The target is the signal recognition particle 19 kDa protein of a Candidatus Bathyarchaeota archaeon. Its binding site spans strands, nearby helices and a long loop, and the binder is a 74-residue minibinder that lays two helices against it.

Target sequence: MRKKDKTVIWPAYFDSNRTRKMGRRISKNLAVRSPKINEIVNVVSKLGFQCELNPDISYPKKPWVRTGLLLIEKRYSKGELINKIAANLVKNRANPIRNEKKKS

Starting binder: DEYEEDKAEFRAYMREYVRSVREYARKNGLSRRQIREVRQIFRNMVRFWRDYFGGSEEETEELREELEEILESQ

Predicted complex (target, then binder):
């Protein structure tokens, strides 16, 4: 496992409910409320990246709650990847053309 | 370079995790179920630190001892 070939992405990076001190890495205007790790996995997969999910790790706030993190294949800088994910999360929230829950 | 930044972020995260547990436990206490989950999550964090970042488990021993002190006091 080549560590320098992957980057770590936390759901907190994209969460409009968090301050930058609490982990947000994009402007609040570009963030979404309470992003879920599955939403991010969907975005990353559509962008054509391989990723690994670690669901058993918690980000500090409710330490007994598992929120997960992603290891994503590095093809661009981390900042560029964050921006691509953020844009797609916003787009998906505004236009839910693919909503797997609606099919059930 | 980005790898080293990710490693440093994870190291800081483990410290913040233990601090977060201490603060929550002080204010609210922890149930037996919450204690079990906290132990398992910390074990998973140490495993990830070792396996992904190649970090020393020795670096985490002080945090583990702090965490257990908190959990045993509940």
């Amino acid at each position: 496992m080549r560590k320098k070939d992957k980057t770590v992405i936390w759901p907190a990076y994209f969460d409009s409910n968090r301050t930058r001190k609490m982990g947000r890495r994009i402007s609040k205007n570009l963030a979404v409320r309470s992003p879920k790790i599955n939403e991010i996995v969907n975005v990353v997969s559509k962008l054509g990246f391989q990723c690994e999910l670690n669901p058993d790790i918690s980000y500090p706030k409710k330490p007994w709650v598992r929120t997960g993190l992603l290891l994503i294949e590095k093809r661009y800088s981390k900042g560029e990847l964050i921006n691509k994910i953020a844009a797609n999360l916003v787009k998906n929230r505004a236009n839910p053309i693919r909503n797997e829950k609606k099919k059930s | 370079d980005e790898y080293e930044e990710d490693k440093a972020e994870f190291r800081a995260y483990m410290r913040e995790y233990v601090r977060s547990v201490r603060e929550y436990a002080r204010k609210n206490g922890l149930s037996r179920r919450q204690i079990r989950e906290v132990r398992q999550i910390f074990r998973n964090m140490v495993r990830f630190w070792r396996d992904y970042f190649g970090g020393s488990e020795e670096e985490t021993e002080e945090l583990r001892e702090e965490l257990e002190e908190i959990l045993e006091s509940q």

Every structure and outcome here is a computed prediction, untested by experiment. Each mutant is made from the incumbent, the best binder so far.

Q: What does p.Glu2Tyr/p.Glu9Phe do to affinity for the target?

A: Predicted affinity falls sharply. In the starting binder, Glu2 forms a salt bridge with target Lys74, and Glu9 with target Arg25 and Lys78. Aromatic rings cannot replace that charge pairing, which may explain the loss, but the mutant cannot be placed reliably, so its contacts are unknown.

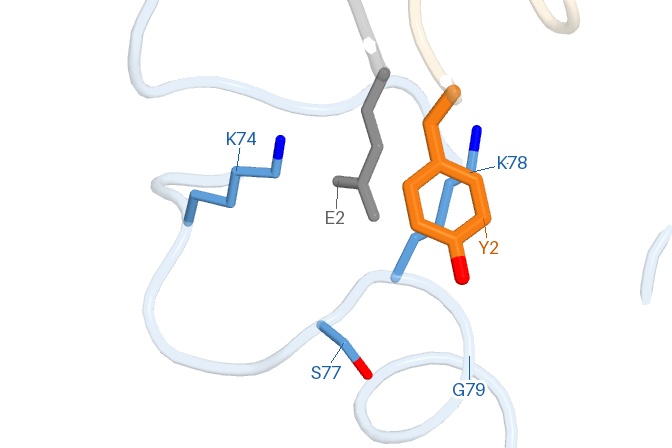
Close-up of p.Glu2Tyr, with the old side chain gray, the new one orange, and target Lys74, Ser77 and Lys78 blue. The close-ups each come from a single predicted structure, whose polar contacts are dashed; only those that persist from model to model count as bonds in the text.

Q: How does p.Glu16Gln/p.Asp51Tyr affect the thermodynamic favourability of binding?

A: It is predicted to be about the same, so the incumbent stays. Binder Gln16 rests on target Pro60 as the glutamate did, suggesting that this contact needs no charge. Binder position 51 trades a backbone hydrogen bond to target Lys3 for a glancing touch on target Met1 and Arg2.

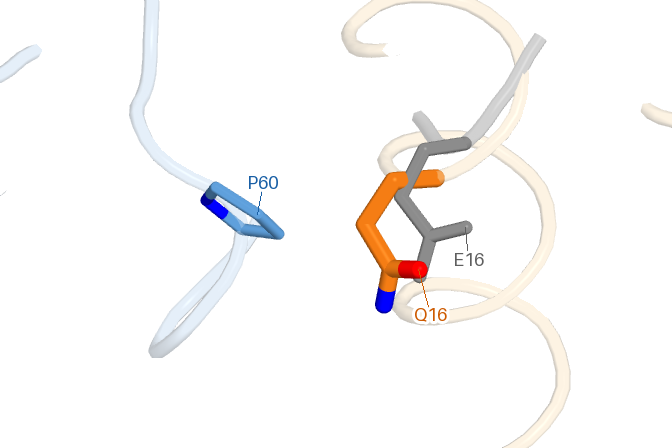
The p.Glu16Gln mutation beside target Pro60.

Q: What is the verdict on p.Ser20Leu/p.Ile41Gln?

A: Neutral, as modelled, and neither mutation is kept. Binder Leu20 reaches along the target loop from Pro60 to Pro63, where serine met only Pro60. Binder Gln41 gains a hydrogen bond to target Ser58 but gives up the isoleucine's packing against target Trp64 and Arg66. Gains and losses may cancel.

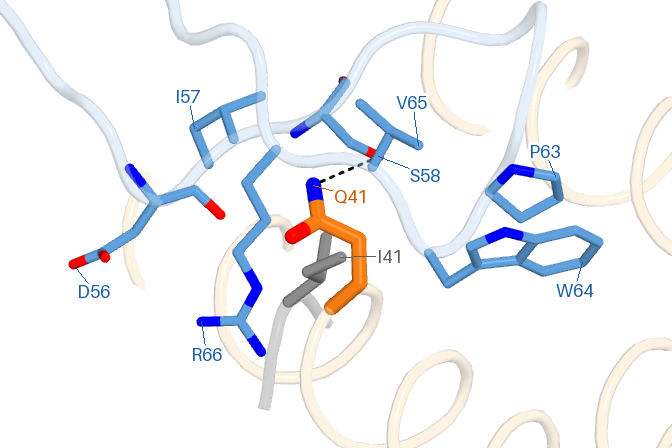
The p.Ile41Gln mutation among target Ile57, Ser58, Trp64 and Arg66.

Q: After p.Tyr13Trp/p.Ser20Ala, does the binder hold the target more or less avidly?

A: More avidly, the prediction suggests, and this mutant becomes the incumbent. Binder Tyr13 lay against target Trp10, Ile57 and Ser58; the larger tryptophan keeps Trp10 and meets Tyr59 and Pro60, giving up a hydrogen bond to the Ser58 backbone. Binder Ala20 stays on target Pro60, whose nonpolar ring may suit a methyl group. Either mutation could be responsible.

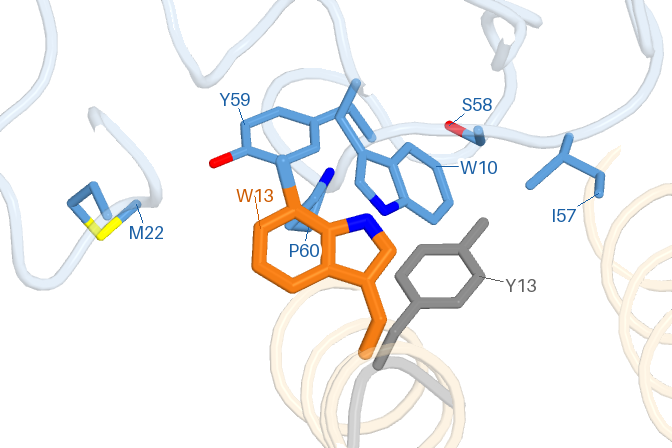
The p.Tyr13Trp mutation with target Trp10, Ile57, Ser58, Tyr59 and Pro60.

Q: Does p.Glu9Ser/p.Gly54Ser undermine what the incumbent already does well?

A: Yes, predicted binding suffers badly. Binder Glu9 hydrogen-bonded to target Tyr13 and paired with target Arg25 and Lys78, whereas the short, neutral serine only grazes Arg25. Position 54, in a binder loop, had just a faint contact with target Lys3 to lose, so the missing carboxylate is the likelier cause.

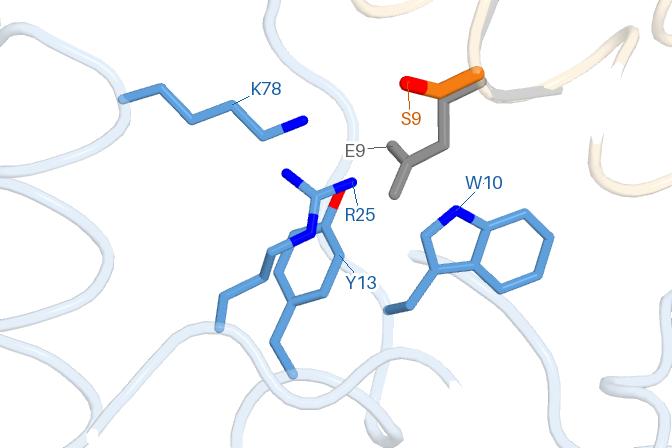
The p.Glu9Ser mutation facing target Trp10, Tyr13, Arg25 and Lys78.

Q: What effect does p.Tyr17Thr/p.Tyr24Trp have on affinity?

A: Computed affinity increases, and both mutations carry forward. Binder Tyr24 lay against target Pro63 and Trp64; tryptophan lies against Lys62 and Trp64. Binder Thr17 hardly reaches target Ser58 and Pro63, losing the tyrosine's packing and its hydrogen bond to the Pro63 backbone, while binder Ala20 now meets that proline. Perhaps the broader ring at 24 outweighs the loss at 17, but their effects are not separated.

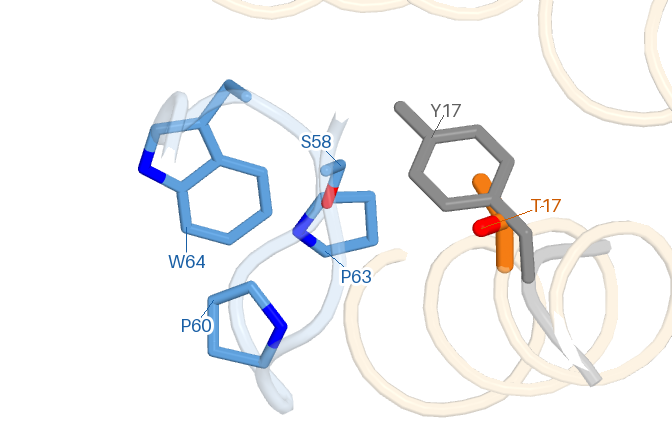
The p.Tyr17Thr mutation near target Ser58, Pro60, Pro63 and Trp64.

Q: Is binding more or less thermodynamically favourable with p.Trp13Tyr/p.Val21Ala?

A: It is essentially unaffected in the prediction, and the incumbent stands. Binder Tyr13 keeps target Trp10 and exchanges contact with target Tyr59 for Pro60. Binder Ala21 only skims target Pro63, which valine packed against. Both changes may be minor, or one may offset the other.

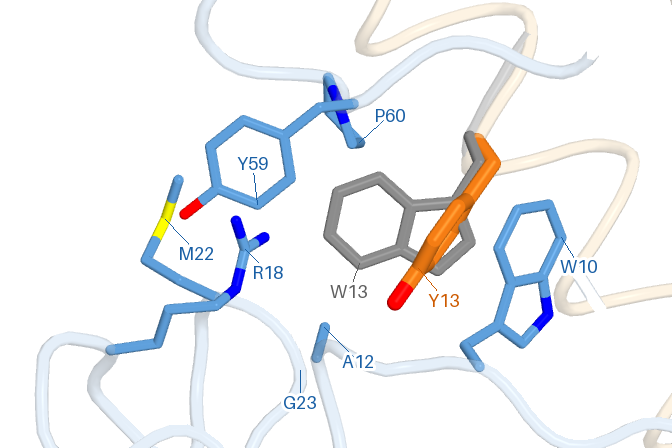
The p.Trp13Tyr mutation with target Trp10, Tyr59 and Pro60.

Q: How should we judge p.Val38Lys/p.Tyr52Glu?

A: Strongly detrimental to predicted binding. Binder Val38 sat against target Pro63 and Trp64, where lysine finds no lasting contact. Binder Tyr52 packed against target Lys3 and Leu71 and hydrogen-bonded to the Lys3 backbone; glutamate scarcely reaches either. Each mutation puts charge where there was nonpolar packing, a plausible cost, and binder Ala20, Val21 and Leu30 also lose contacts with the target loop.

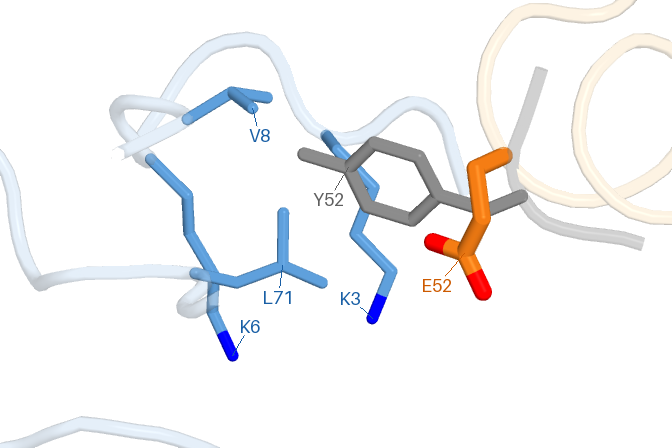
The p.Tyr52Glu mutation beside target Lys3, Lys6, Val8 and Leu71.

Q: Does p.Asn44Tyr/p.Phe48Leu make binding more or less avid?

A: Less avid, as modelled. Binder Asn44 rested on target Asp56, but tyrosine finds no stable partner. Binder Phe48 covered target Ile57, Leu69 and Leu71, whereas leucine meets Asn54 and Leu69. The smaller side chain may cover this hydrophobic patch less well, although position 44 could share the blame.

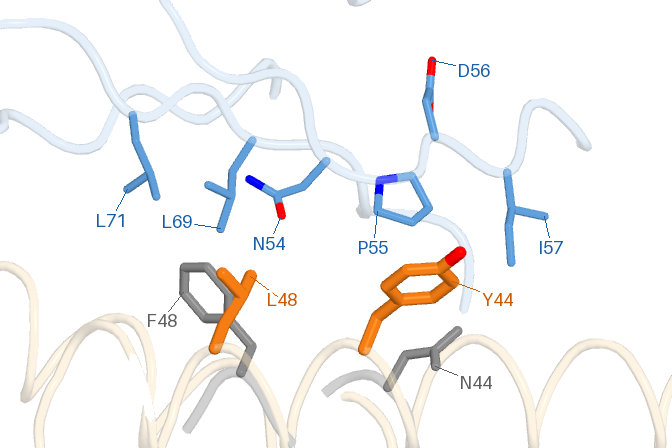
The p.Asn44Tyr/p.Phe48Leu mutations with target Asn54, Asp56, Ile57, Leu69 and Leu71.

Q: Does p.Phe10Asp/p.Gln40Trp undercut the incumbent's strengths?

A: Yes, severely, according to the prediction. Binder Phe10 nestled among target Trp10, Ile57 and Leu69; aspartate, costly to bury, holds none of them. Binder Trp40 replaces a hydrogen bond to target Arg66 with packing against Asp56 and Arg66. Losing the phenyl ring probably matters more, especially as nearby binder Tyr3 and Asp6 lose interactions too.

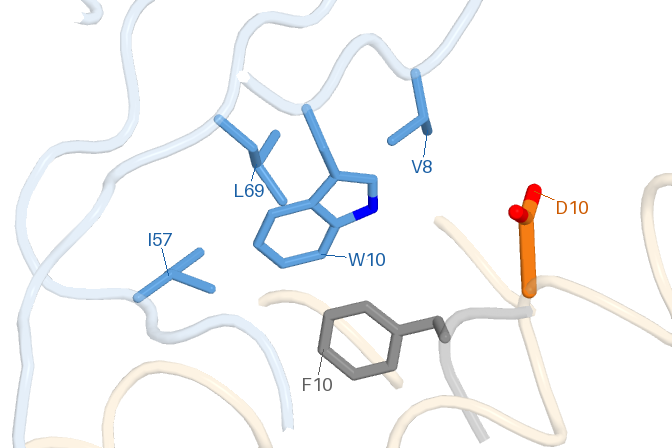
The p.Phe10Asp mutation among target Val8, Trp10, Ile57 and Leu69.

Q: How does affinity respond to p.Trp13Tyr/p.Thr17Ile?

A: Predicted affinity rises, making this the incumbent. Binder Ile17 packs against target Ser58 and Pro60, where threonine made only marginal contact with the loop. Binder Tyr13 leaves target Tyr59, lies against Trp10, Ile57 and Pro60, and regains its hydrogen bond to the Ser58 backbone. Binder Glu9 also picks up target Trp10. Restoring tyrosine brought no gain alongside p.Val21Ala, which hints that isoleucine contributes here.

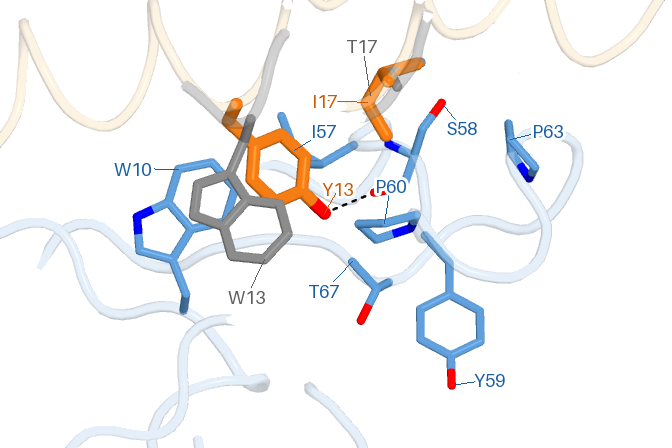
The p.Trp13Tyr/p.Thr17Ile mutations with target Trp10, Ile57, Ser58 and Pro60.

Q: What happens to the favourability of binding with p.Ala12Arg/p.Ile17Thr?

A: It is computed to go down. Binder position 12 makes no persistent contact as either residue, while binder Thr17 meets target Pro63 instead of Ser58 and Pro60. This points to the value of isoleucine's packing, though an indirect effect of arginine remains possible.

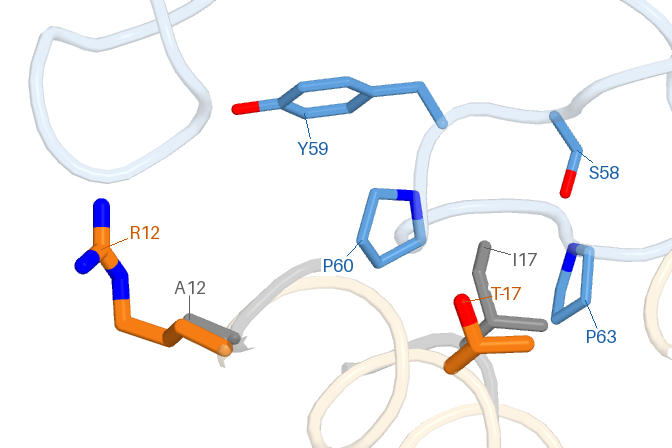
The p.Ala12Arg/p.Ile17Thr mutations with target Ser58, Tyr59, Pro60 and Pro63.

Q: And the verdict on p.Ile17Thr/p.Glu23Arg?

A: Detrimental, the prediction says. Binder Thr17 now hydrogen-bonds to target Ser58 but loses the packing against Ser58 and Pro60, and binder position 23 has no settled contact before or after. Threonine thus falls short of isoleucine with a different companion mutation, suggesting that a polar contact does not repay the lost nonpolar surface.

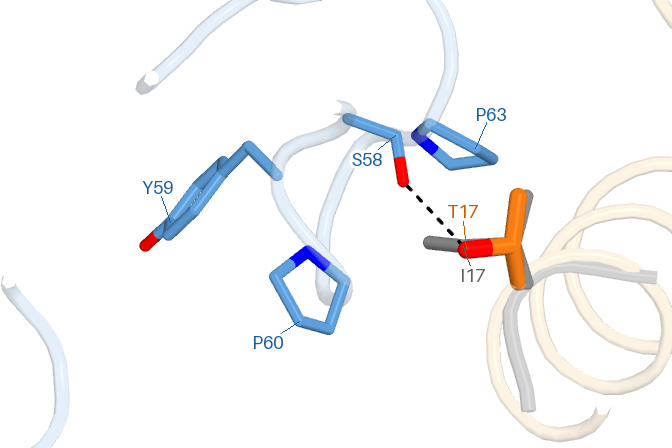
The p.Ile17Thr mutation beside target Ser58, Tyr59, Pro60 and Pro63.

Q: After p.Glu4Ser/p.Glu9Met, is the target bound more or less avidly?

A: Far less avidly, as computed. Binder Met9 still lies against target Trp10 and Tyr13, but lacks glutamate's hydrogen bonds to them and its salt bridges to target Arg25 and Lys78. The binder shifts, and its Glu5 and Asp6 pair with that arginine without rescuing the result. Since binder position 4 has no regular contact either way, packing alone at position 9 seems insufficient.

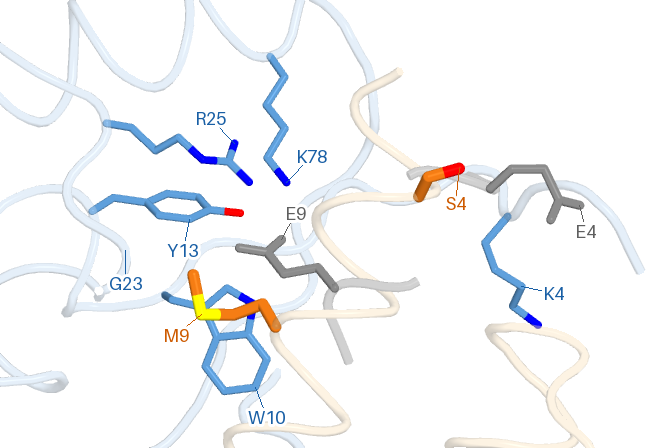
The p.Glu4Ser/p.Glu9Met mutations with target Trp10, Tyr13, Arg25 and Lys78.

Q: Does p.Tyr3Phe/p.Ala20Asp undermine the incumbent's fit?

A: Yes, modelled binding is much weaker. Binder position 3 moves from target Lys4 to Lys3, and binder Asp20 merely brushes target Pro60 and Pro63, where alanine sat against Pro60. Serine and leucine were accommodated at 20 earlier, so charge beside the prolines is a likelier problem than size, though the hydroxyl lost at 3 may also count.

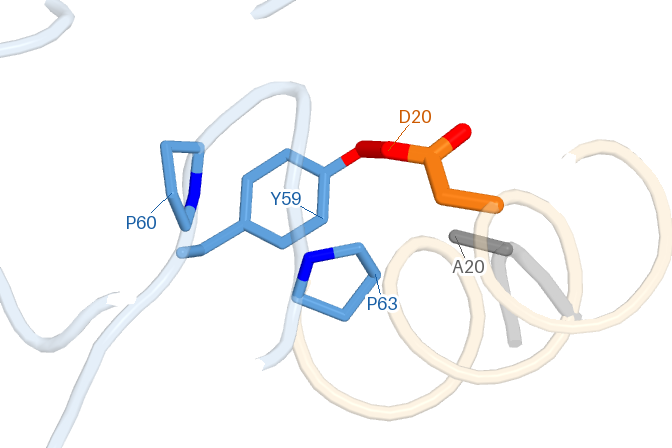
The p.Ala20Asp mutation near target Tyr59, Pro60 and Pro63.

Q: What is the effect of p.Glu9Met/p.Phe48Gln on affinity?

A: Expected affinity drops steeply. The binder loses the carboxylate that paired with target Arg25 and Lys78, along with the ring that covered target Leu69 and Leu71. No dependable bound arrangement emerges, so any explanation rests on the old contacts alone.

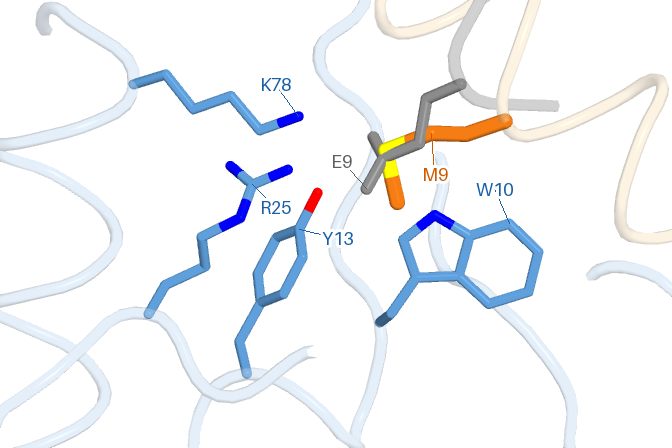
The p.Glu9Met mutation with target Trp10, Tyr13, Arg25 and Lys78.

The best design overall is the one produced by p.Trp13Tyr/p.Thr17Ile. It differs from the start by p.Tyr17Ile/p.Ser20Ala/p.Tyr24Trp, is predicted to bind far better, and has a confidently modelled interface.

Final binder: DEYEEDKAEFRAYMREIVRAVREWARKNGLSRRQIREVRQIFRNMVRFWRDYFGGSEEETEELREELEEILESQ

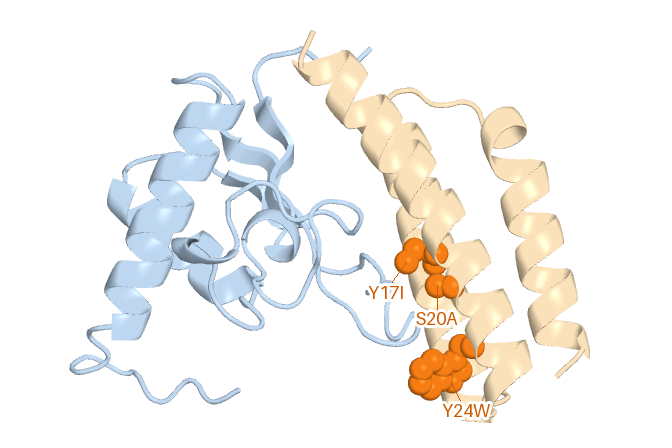
The whole final complex, with the target pale blue, the binder pale orange, and side chains that differ from the start as orange spheres.

What, then, does this target want? At its basic patch, the predictions favour acidic residues on the binder's first helix: Glu2 for target Lys74, Asp6 for target Lys78, and especially Glu9 for target Arg25 and Lys78. Every mutant lacking Glu9 fares far worse, although each carries a second mutation.

Over the hydrophobic surface of target Trp10, Ile57, Leu69 and Leu71, they favour aromatic binder residues: Phe10, Phe48, Tyr52, and tyrosine or tryptophan at 13. Along the target loop bearing Pro60, Pro63 and Trp64, they favour nonpolar packing from binder Ile17, Ala20, Trp24, Val38 and Ile41, with binder Glu37 pairing with target Arg66 alongside.

The predictions argue against charge at binder positions 10, 20, 38 and 52, against shrinking Phe48, and against trading Ile17 for threonine. Because the mutations come in pairs, these preferences are inferences, firmest where different mutants agree.